Mutating an antibody Fv against a periplasmic mercury ion-binding protein

The starting design was an antibody Fv that sat across a loop, a helical face and neighbouring strands of a periplasmic mercury ion-binding protein from Alphaproteobacteria. All structures and binding outcomes here are model predictions, not experimental findings.

Target: MAAPQQARIEVSELFCPSCPLIAAQAVKSIDSVEIIEGDYDQDAETIVFLVSFDDAVTNAEEIADAPFEYGYPGRVLEMLTGS

Starting design: VH: QVQLQQSGPELVRPGVSVKISCKGSGHTFTDYALHWVRQSHVKSLEWIGVIFALIDWINYNQRFKGKATMTVDKSSSTAYLELARLTSEDSAIYYCSRSDLETFTLLGYWGQGTTLTVSS VL: DIMLTQSPLSLPVSLGDQASISCRSSQGLLTGNGIVYLEWYLQKPGQSPKLLIYKVSNRASGVPDRFSGSGSGTDFILKISRVEAEDLGVYYCFQGNQYPLTFGGGTKLEIK

Modelled complex:
Amino acid sequence: MAAPQQARIEVSELFCPSCPLIAAQAVKSIDSVEIIEGDYDQDAETIVFLVSFDDAVTNAEEIADAPFEYGYPGRVLEMLTGS
Amino acid sequence: QVQLQQSGPELVRPGVSVKISCKGSGHTFTDYALHWVRQSHVKSLEWIGVIFALIDWINYNQRFKGKATMTVDKSSSTAYLELARLTSEDSAIYYCSRSDLETFTLLGYWGQGTTLTVSS
Amino acid sequence: DIMLTQSPLSLPVSLGDQASISCRSSQGLLTGNGIVYLEWYLQKPGQSPKLLIYKVSNRASGVPDRFSGSGSGTDFILKISRVEAEDLGVYYCFQGNQYPLTFGGGTKLEIK
């Protein structure tokens, strides 16, 4: 297989103690996705996730949309192709 | 399945520091939020704080800022709670607890506890 | 800080009795998404606490259906329909709605 794609995904409106946990699970639930790391800003109520994924299976926009099911807006901040 | 193994009991004198460990099963232990809670006869259960290494996040109960320091070693799947300048009021059982992603509970799994006795 | 007040502090029962344990919060526990993060834990003698109920009324895996949770706003109740010996111990309510996370003071369920 080719090297996995990487992207930075911002998830926002994380207003409660359980919210970061739910956001992380929503992202992880997408097939082939692994969370490499995240950066949670409690004051901004956001996490920026660095994720890897198989672009034959999913894409960054689908990953960013996953937390919306729980009321958390998501968006792709940048694509990090390769390495 | 999920098991959190804590370090053994500590008997120490006032004024010193102690470092308690919590080792998780599996190689993805640090992908979960890990909480520290203490239990004393006087105050019962008190939440100390949470460390969630995956998202580079730590939140301390204000009551324990300056007293407690939480860290995680990803390579050994081990979390640490360091307690500074111990007094007899710090004598308690200290628990680590891991979140559960299936139920979205913050304190889903608990370690066996580490008893700390600070002799007066 | 959200204070959780449990009553009674001690609840003596006979095996087979129904038991009710109350948890009252100092403020409402509704989050912006409408979810109430109120949980119940049982600590049996010599053991760590174990999760019984999450999100007010959901039983954790392996918890018998004789345990039920209910409530809203500031008032929450744990009921045990027929107490068994394995149910003895101290019950704690817990809120995960806001920091700092807090526990009730505990209710000891014991044989009279």

Binder residues carry H: or L: for the heavy or light chain, numbered sequentially rather than by an antibody scheme; unprefixed residues are the target's. CDR-H2 lay along the strands at Ile35, Gly38, Tyr40 and Ile47, while CDR-H3 covered the helical residues Ser18, Leu21, Ile22, Gln25 and Tyr70. The light chain met the loop bearing Phe15, Cys16 and Pro17. Each trial was made from, and compared with, the best design so far, called the parent.

The first trial made H:F104H in CDR-H3, and predicted engagement was comparable to the parent's. H:Phe104 had rested against Ile22, Gln25 and Tyr70, whereas histidine kept only Ile22. A smaller, more polar ring was apparently tolerated, but the parent stayed.

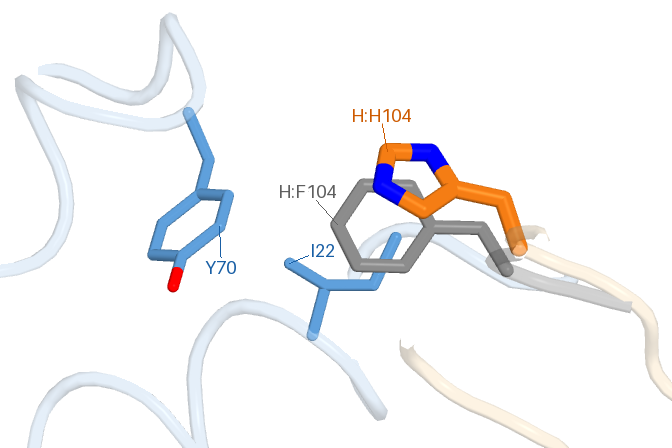
H:F104H beside Ile22 and Tyr70, with the old side chain gray, the new one orange and target residues blue. Throughout, dashed lines are the polar contacts of just the one model drawn; the discussion ignores those that don't recur across predictions.

The binder bearing L:Y99Q, in CDR-L3, was predicted to hold the target less well. Glutamine still touched Pro17, as tyrosine had. H:Trp57 also reached Pro17 and L:Asn33 hydrogen-bonded to Tyr72, but H:Leu106 lost Pro17 and L:Tyr37 lost Cys16. Aromatic rings stack well against proline, and a flexible amide was probably a poor substitute.

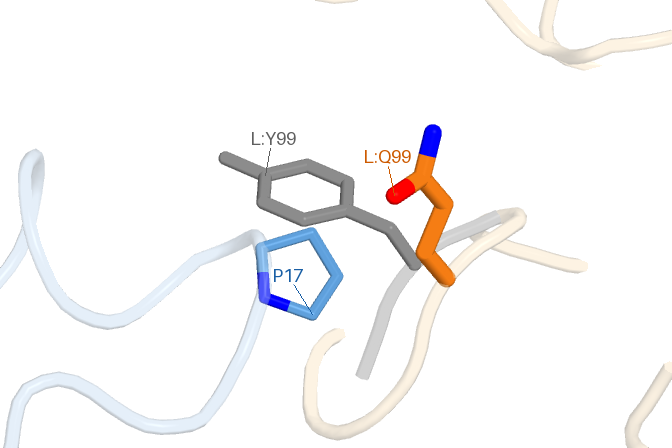
L:Y99Q next to Pro17.

The computed effect of H:N59P + H:L106N was a large reduction in binding. H:Asn59 in CDR-H2 had only grazed Gln42, while H:Leu106 in CDR-H3 had covered Pro17 and Ser18. Neither replacement kept a steady contact, and the pose shifted, bringing H:Phe104 onto Pro17 and Ser18. Lost hydrophobic cover or proline's backbone constraint could have been responsible.

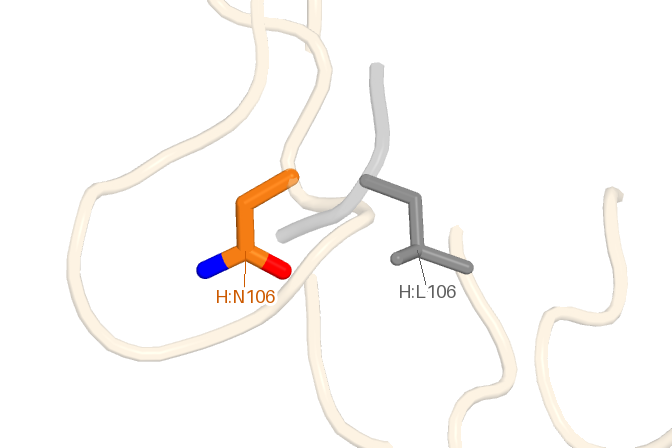
H:L106N, with no target residue near enough to draw.

With H:I55N + H:L106Y, the modelled complex was far less stable. H:Ile55 in CDR-H2 had nestled against Gly38, Tyr40 and Ile47, and H:Leu106 against Pro17 and Ser18. The variant could not be placed reliably, so its contacts were unknown. Asparagine may have been too polar for the strand patch, or tyrosine too bulky at Pro17.

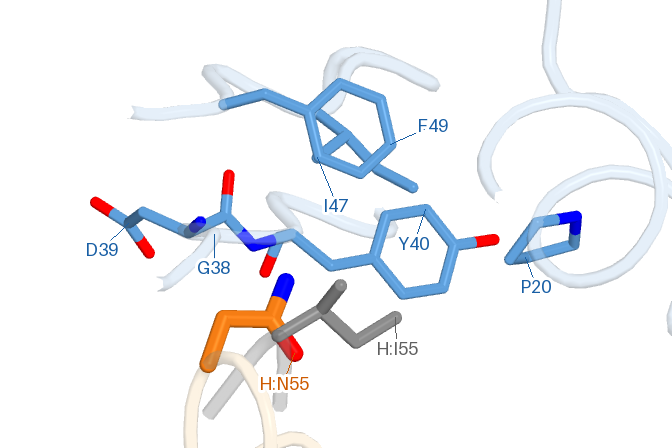
H:I55N laid onto the earlier pose, among Pro20, Gly38, Asp39, Tyr40, Ile47 and Phe49.

H:D56W, in CDR-H2, was expected to leave the complex about as strong as before. Aspartate had skimmed Gly38; tryptophan lay against Glu37 and Asp39, and H:Leu106 picked up Leu21. Covering acidic side chains with a large hydrophobic ring may offer little reward, and the mutation was not kept.

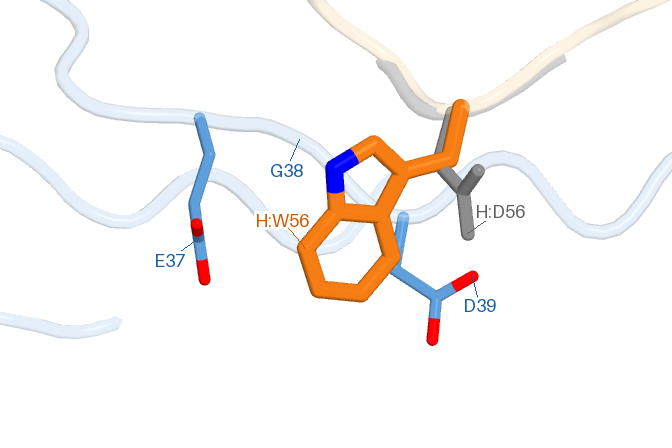
H:D56W beside Glu37, Gly38 and Asp39.

Introducing H:F104I + L:Y99M lowered predicted binding. Isoleucine retained Ile22 and Tyr70 but lost Gln25, and methionine stayed on Pro17. New contacts, from L:Asn33 to the Tyr70 backbone and L:Tyr37 to Ile22, did not compensate. The result fitted a preference for tyrosine at L:99, although either lost ring could have mattered.

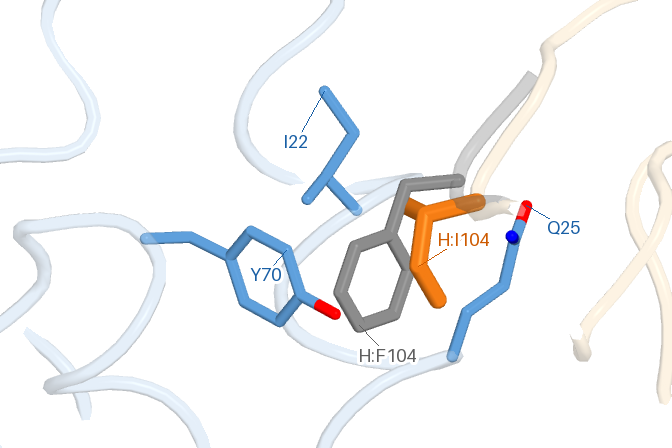
H:F104I with Ile22, Gln25 and Tyr70.

For H:L54S + H:L106M, predicted engagement fell far below the parent's. H:Leu54 in CDR-H2 had leaned on Ile35 and formed a backbone-to-backbone hydrogen bond with Gly38, while H:Leu106 had covered Pro17 and Ser18. No trustworthy pose emerged. Serine removed much more hydrophobic surface than methionine did, making it the likelier, though unproven, cause.

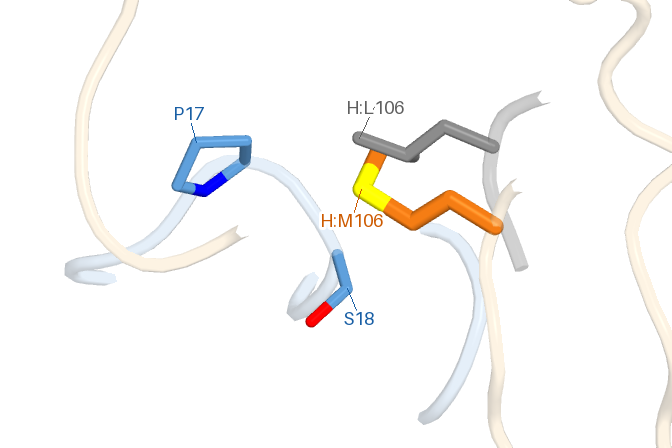
H:L106M near Pro17 and Ser18.

The binder carrying H:L54S + L:N97V was predicted to bind far more weakly. Serine only brushed Ile35 and Ile36, the Gly38 hydrogen bond was gone, and H:Leu106 lost Pro17. In CDR-L3, valine remained as marginal to Cys16 and Pro17 as asparagine had been. Since H:L54S recurred in both large losses, a sizeable side chain probably helped seat CDR-H2 on the strands.

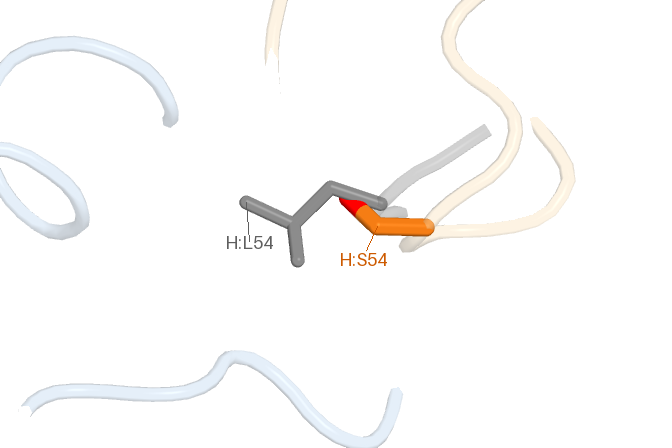
H:L54S, with no target residue close enough to show.

The modelled effect of H:F104H + L:G96S was an improvement, and this design became the parent. Histidine again kept only Ile22, and serine in CDR-L3, like glycine, scarcely reached Pro17. Because H:F104H alone had been neutral, the gain pointed to L:G96S, by itself or in combination. The contacts did not explain it, though replacing glycine may have steadied the loop.

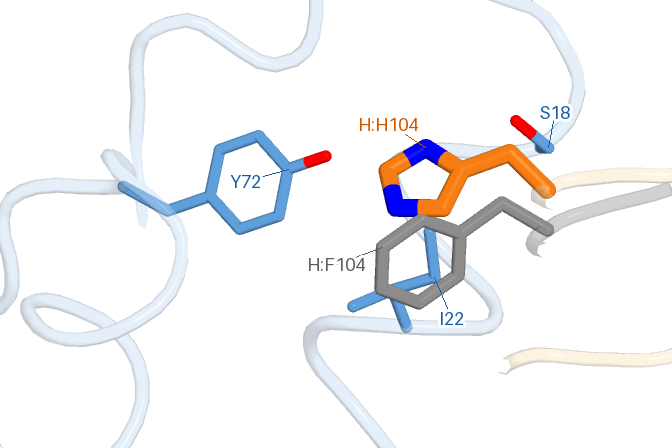
H:F104H with Ser18, Ile22 and Tyr72.

With H:L101F + L:Y99V, the computed complex was less stable. H:Leu101 in CDR-H3 had fitted against Leu21, Ile22 and Gln25; phenylalanine met Gln25 and Lys28 instead. Valine stayed on Pro17, but the pose shifted, parting H:Ala33 from Leu21 and L:Tyr37 from Cys16. Either a poorer fit on the helix or the missing tyrosine could have accounted for this.

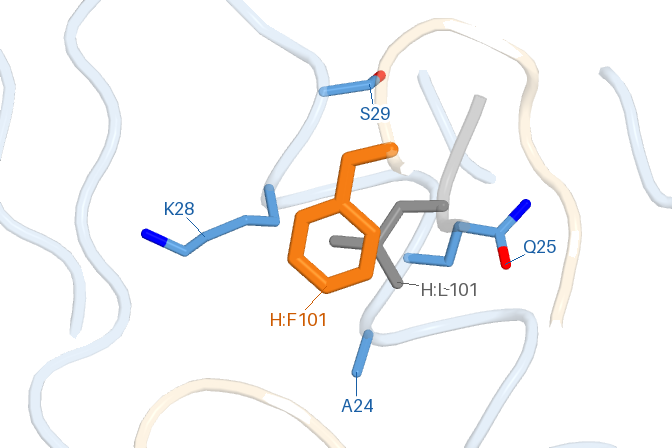
H:L101F beside Ala24, Gln25, Lys28 and Ser29.

L:G32R + L:N97V was expected to leave binding essentially unchanged. L:Gly32 in CDR-L1 had hardly met Phe15, whereas arginine lay against it and formed a salt bridge with Glu45. L:Thr31 also gained Phe15, and L:97 stayed peripheral to Pro17. The salt bridge may have been worth little, or valine may have offset it. Neither mutation was kept.

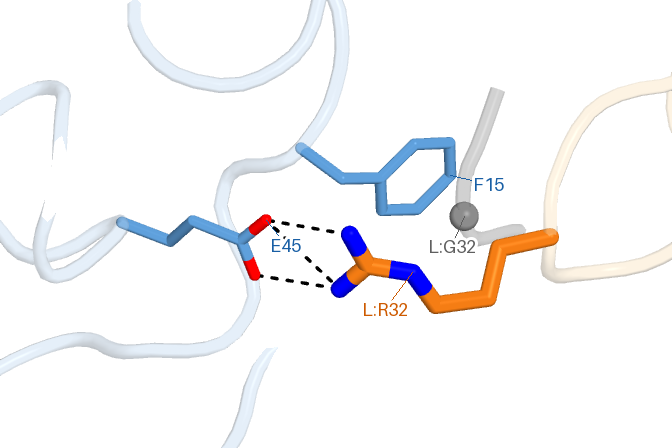
L:G32R with Phe15 and Glu45.

Introducing H:L34M + L:G32R raised predicted binding, and both were carried forward. Arginine again reached Phe15 and Glu45, while H:34 in CDR-H1 made no lasting target contact as leucine or methionine. H:Leu54 regained its backbone bond to Gly38, and H:Ser99 replaced H:Ala33 against Leu21. Methionine may have adjusted packing within the Fv, but neither mutation was tested alone.

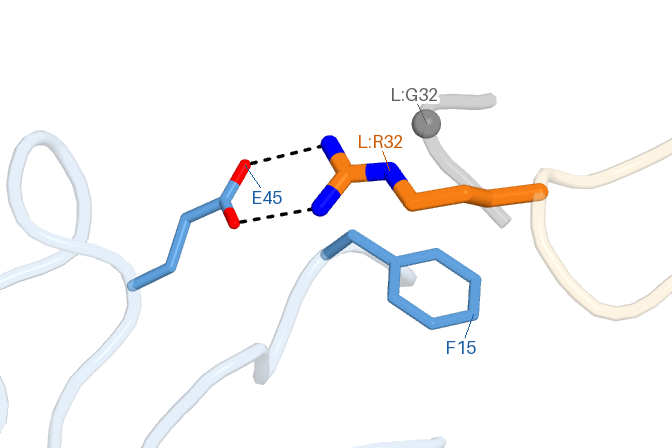
L:G32R alongside Phe15 and Glu45.

For H:A33S, also in CDR-H1, predicted engagement improved, giving a new parent. Neither alanine nor serine held a steady target contact, so the contacts left the gain unexplained. The added hydroxyl might have supported the neighbouring loops.

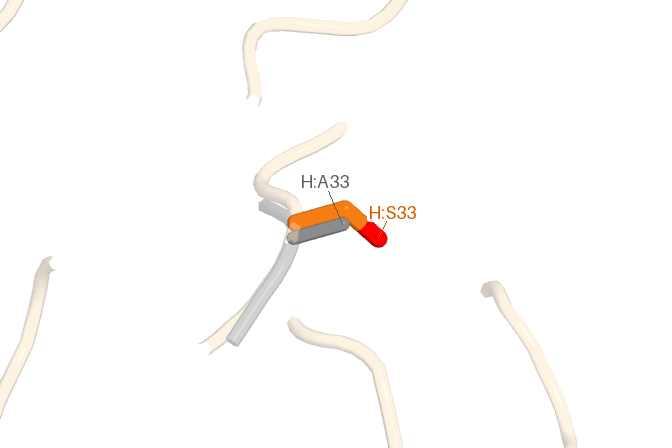
H:A33S, with no target residue within drawing distance.

The binder bearing H:L54H + H:L101M was predicted to hold the target less well, so the parent stayed. Histidine preserved both the Ile35 contact and the Gly38 backbone bond. Methionine still touched Gln25, but lost leucine's contact with Leu21 and its backbone hydrogen bond to Gln25. That suggested H:101 as the source, although histidine's polarity could also have contributed.

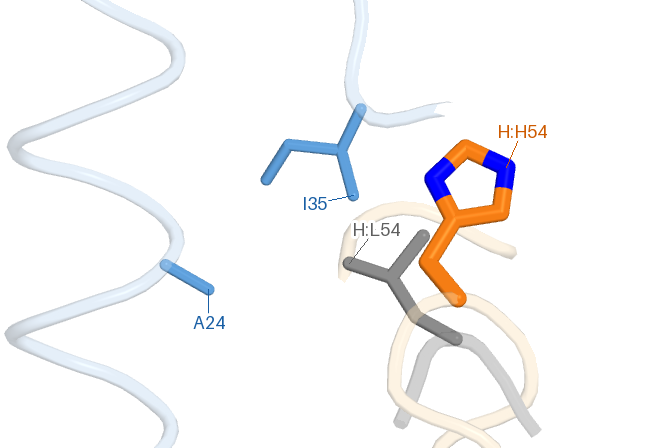
H:L54H near Ala24 and Ile35.

The computed effect of L:Q98E, in CDR-L3, was neutral, and it was not kept. Glutamine and glutamate both stayed at the fringe of Pro17, where the added charge apparently found nothing to exploit.

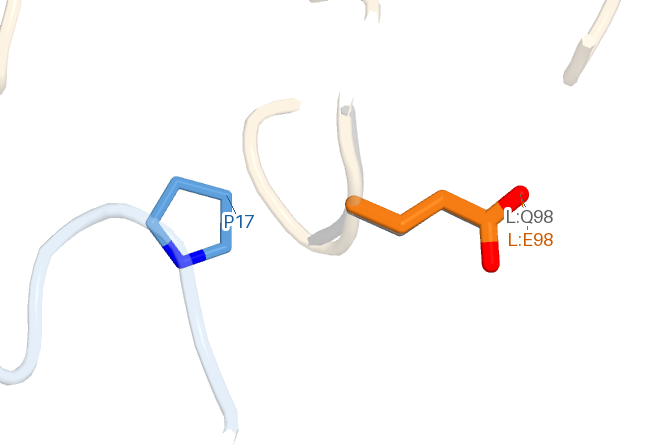
L:Q98E beside Pro17.

The best design overall therefore carried H:A33S + H:L34M + H:F104H + L:G32R + L:G96S. It was predicted to bind far better than the start, with a confidently modelled interface.

Final design: VH: QVQLQQSGPELVRPGVSVKISCKGSGHTFTDYSMHWVRQSHVKSLEWIGVIFALIDWINYNQRFKGKATMTVDKSSSTAYLELARLTSEDSAIYYCSRSDLETHTLLGYWGQGTTLTVSS VL: DIMLTQSPLSLPVSLGDQASISCRSSQGLLTRNGIVYLEWYLQKPGQSPKLLIYKVSNRASGVPDRFSGSGSGTDFILKISRVEAEDLGVYYCFQSNQYPLTFGGGTKLEIK

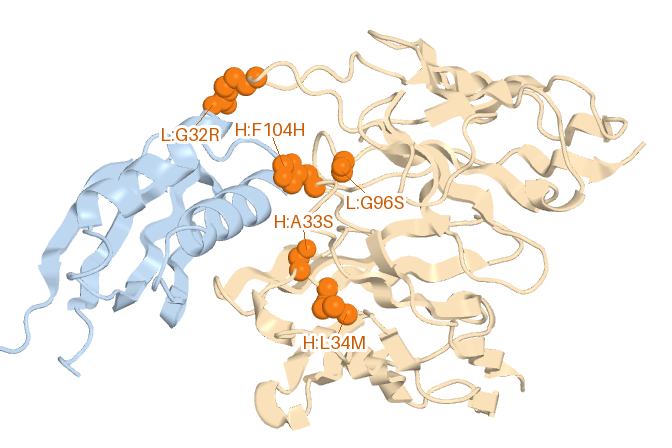
The final complex, with the target pale blue, the binder pale orange and side chains differing from the start as orange spheres.

Along the target's strands, the predictions favored hydrophobic side chains: H:Leu54 on Ile35 with its backbone bonded to Gly38, H:Ile55 against Tyr40 and Ile47, and H:Trp57 on Tyr40 and Gln42. On the helices, they favored H:Leu101 across Leu21 and Gln25, and tolerated either phenylalanine or histidine at H:104. In the final model, H:His104 touched Ile22 and Tyr70 and hydrogen-bonded to Gln25, H:Phe52 covered Pro20 and Leu21, and H:Asp31 paired with Lys28. At the loop, the predictions favored L:Tyr99 and H:Leu106 around Pro17, with L:Arg32 spanning Phe15 and Glu45.

They argued against giving up L:Tyr99, shrinking H:Leu54 to serine, or replacing H:Ile55, H:Leu101 or H:Leu106, although only the tyrosine was changed in isolation. Extra bulk against Glu37 and Asp39 brought no predicted benefit. The modelled gains came from keeping the hydrophobic contacts intact, and each included a modest change with little or no target contact, at H:33, H:34 or L:96.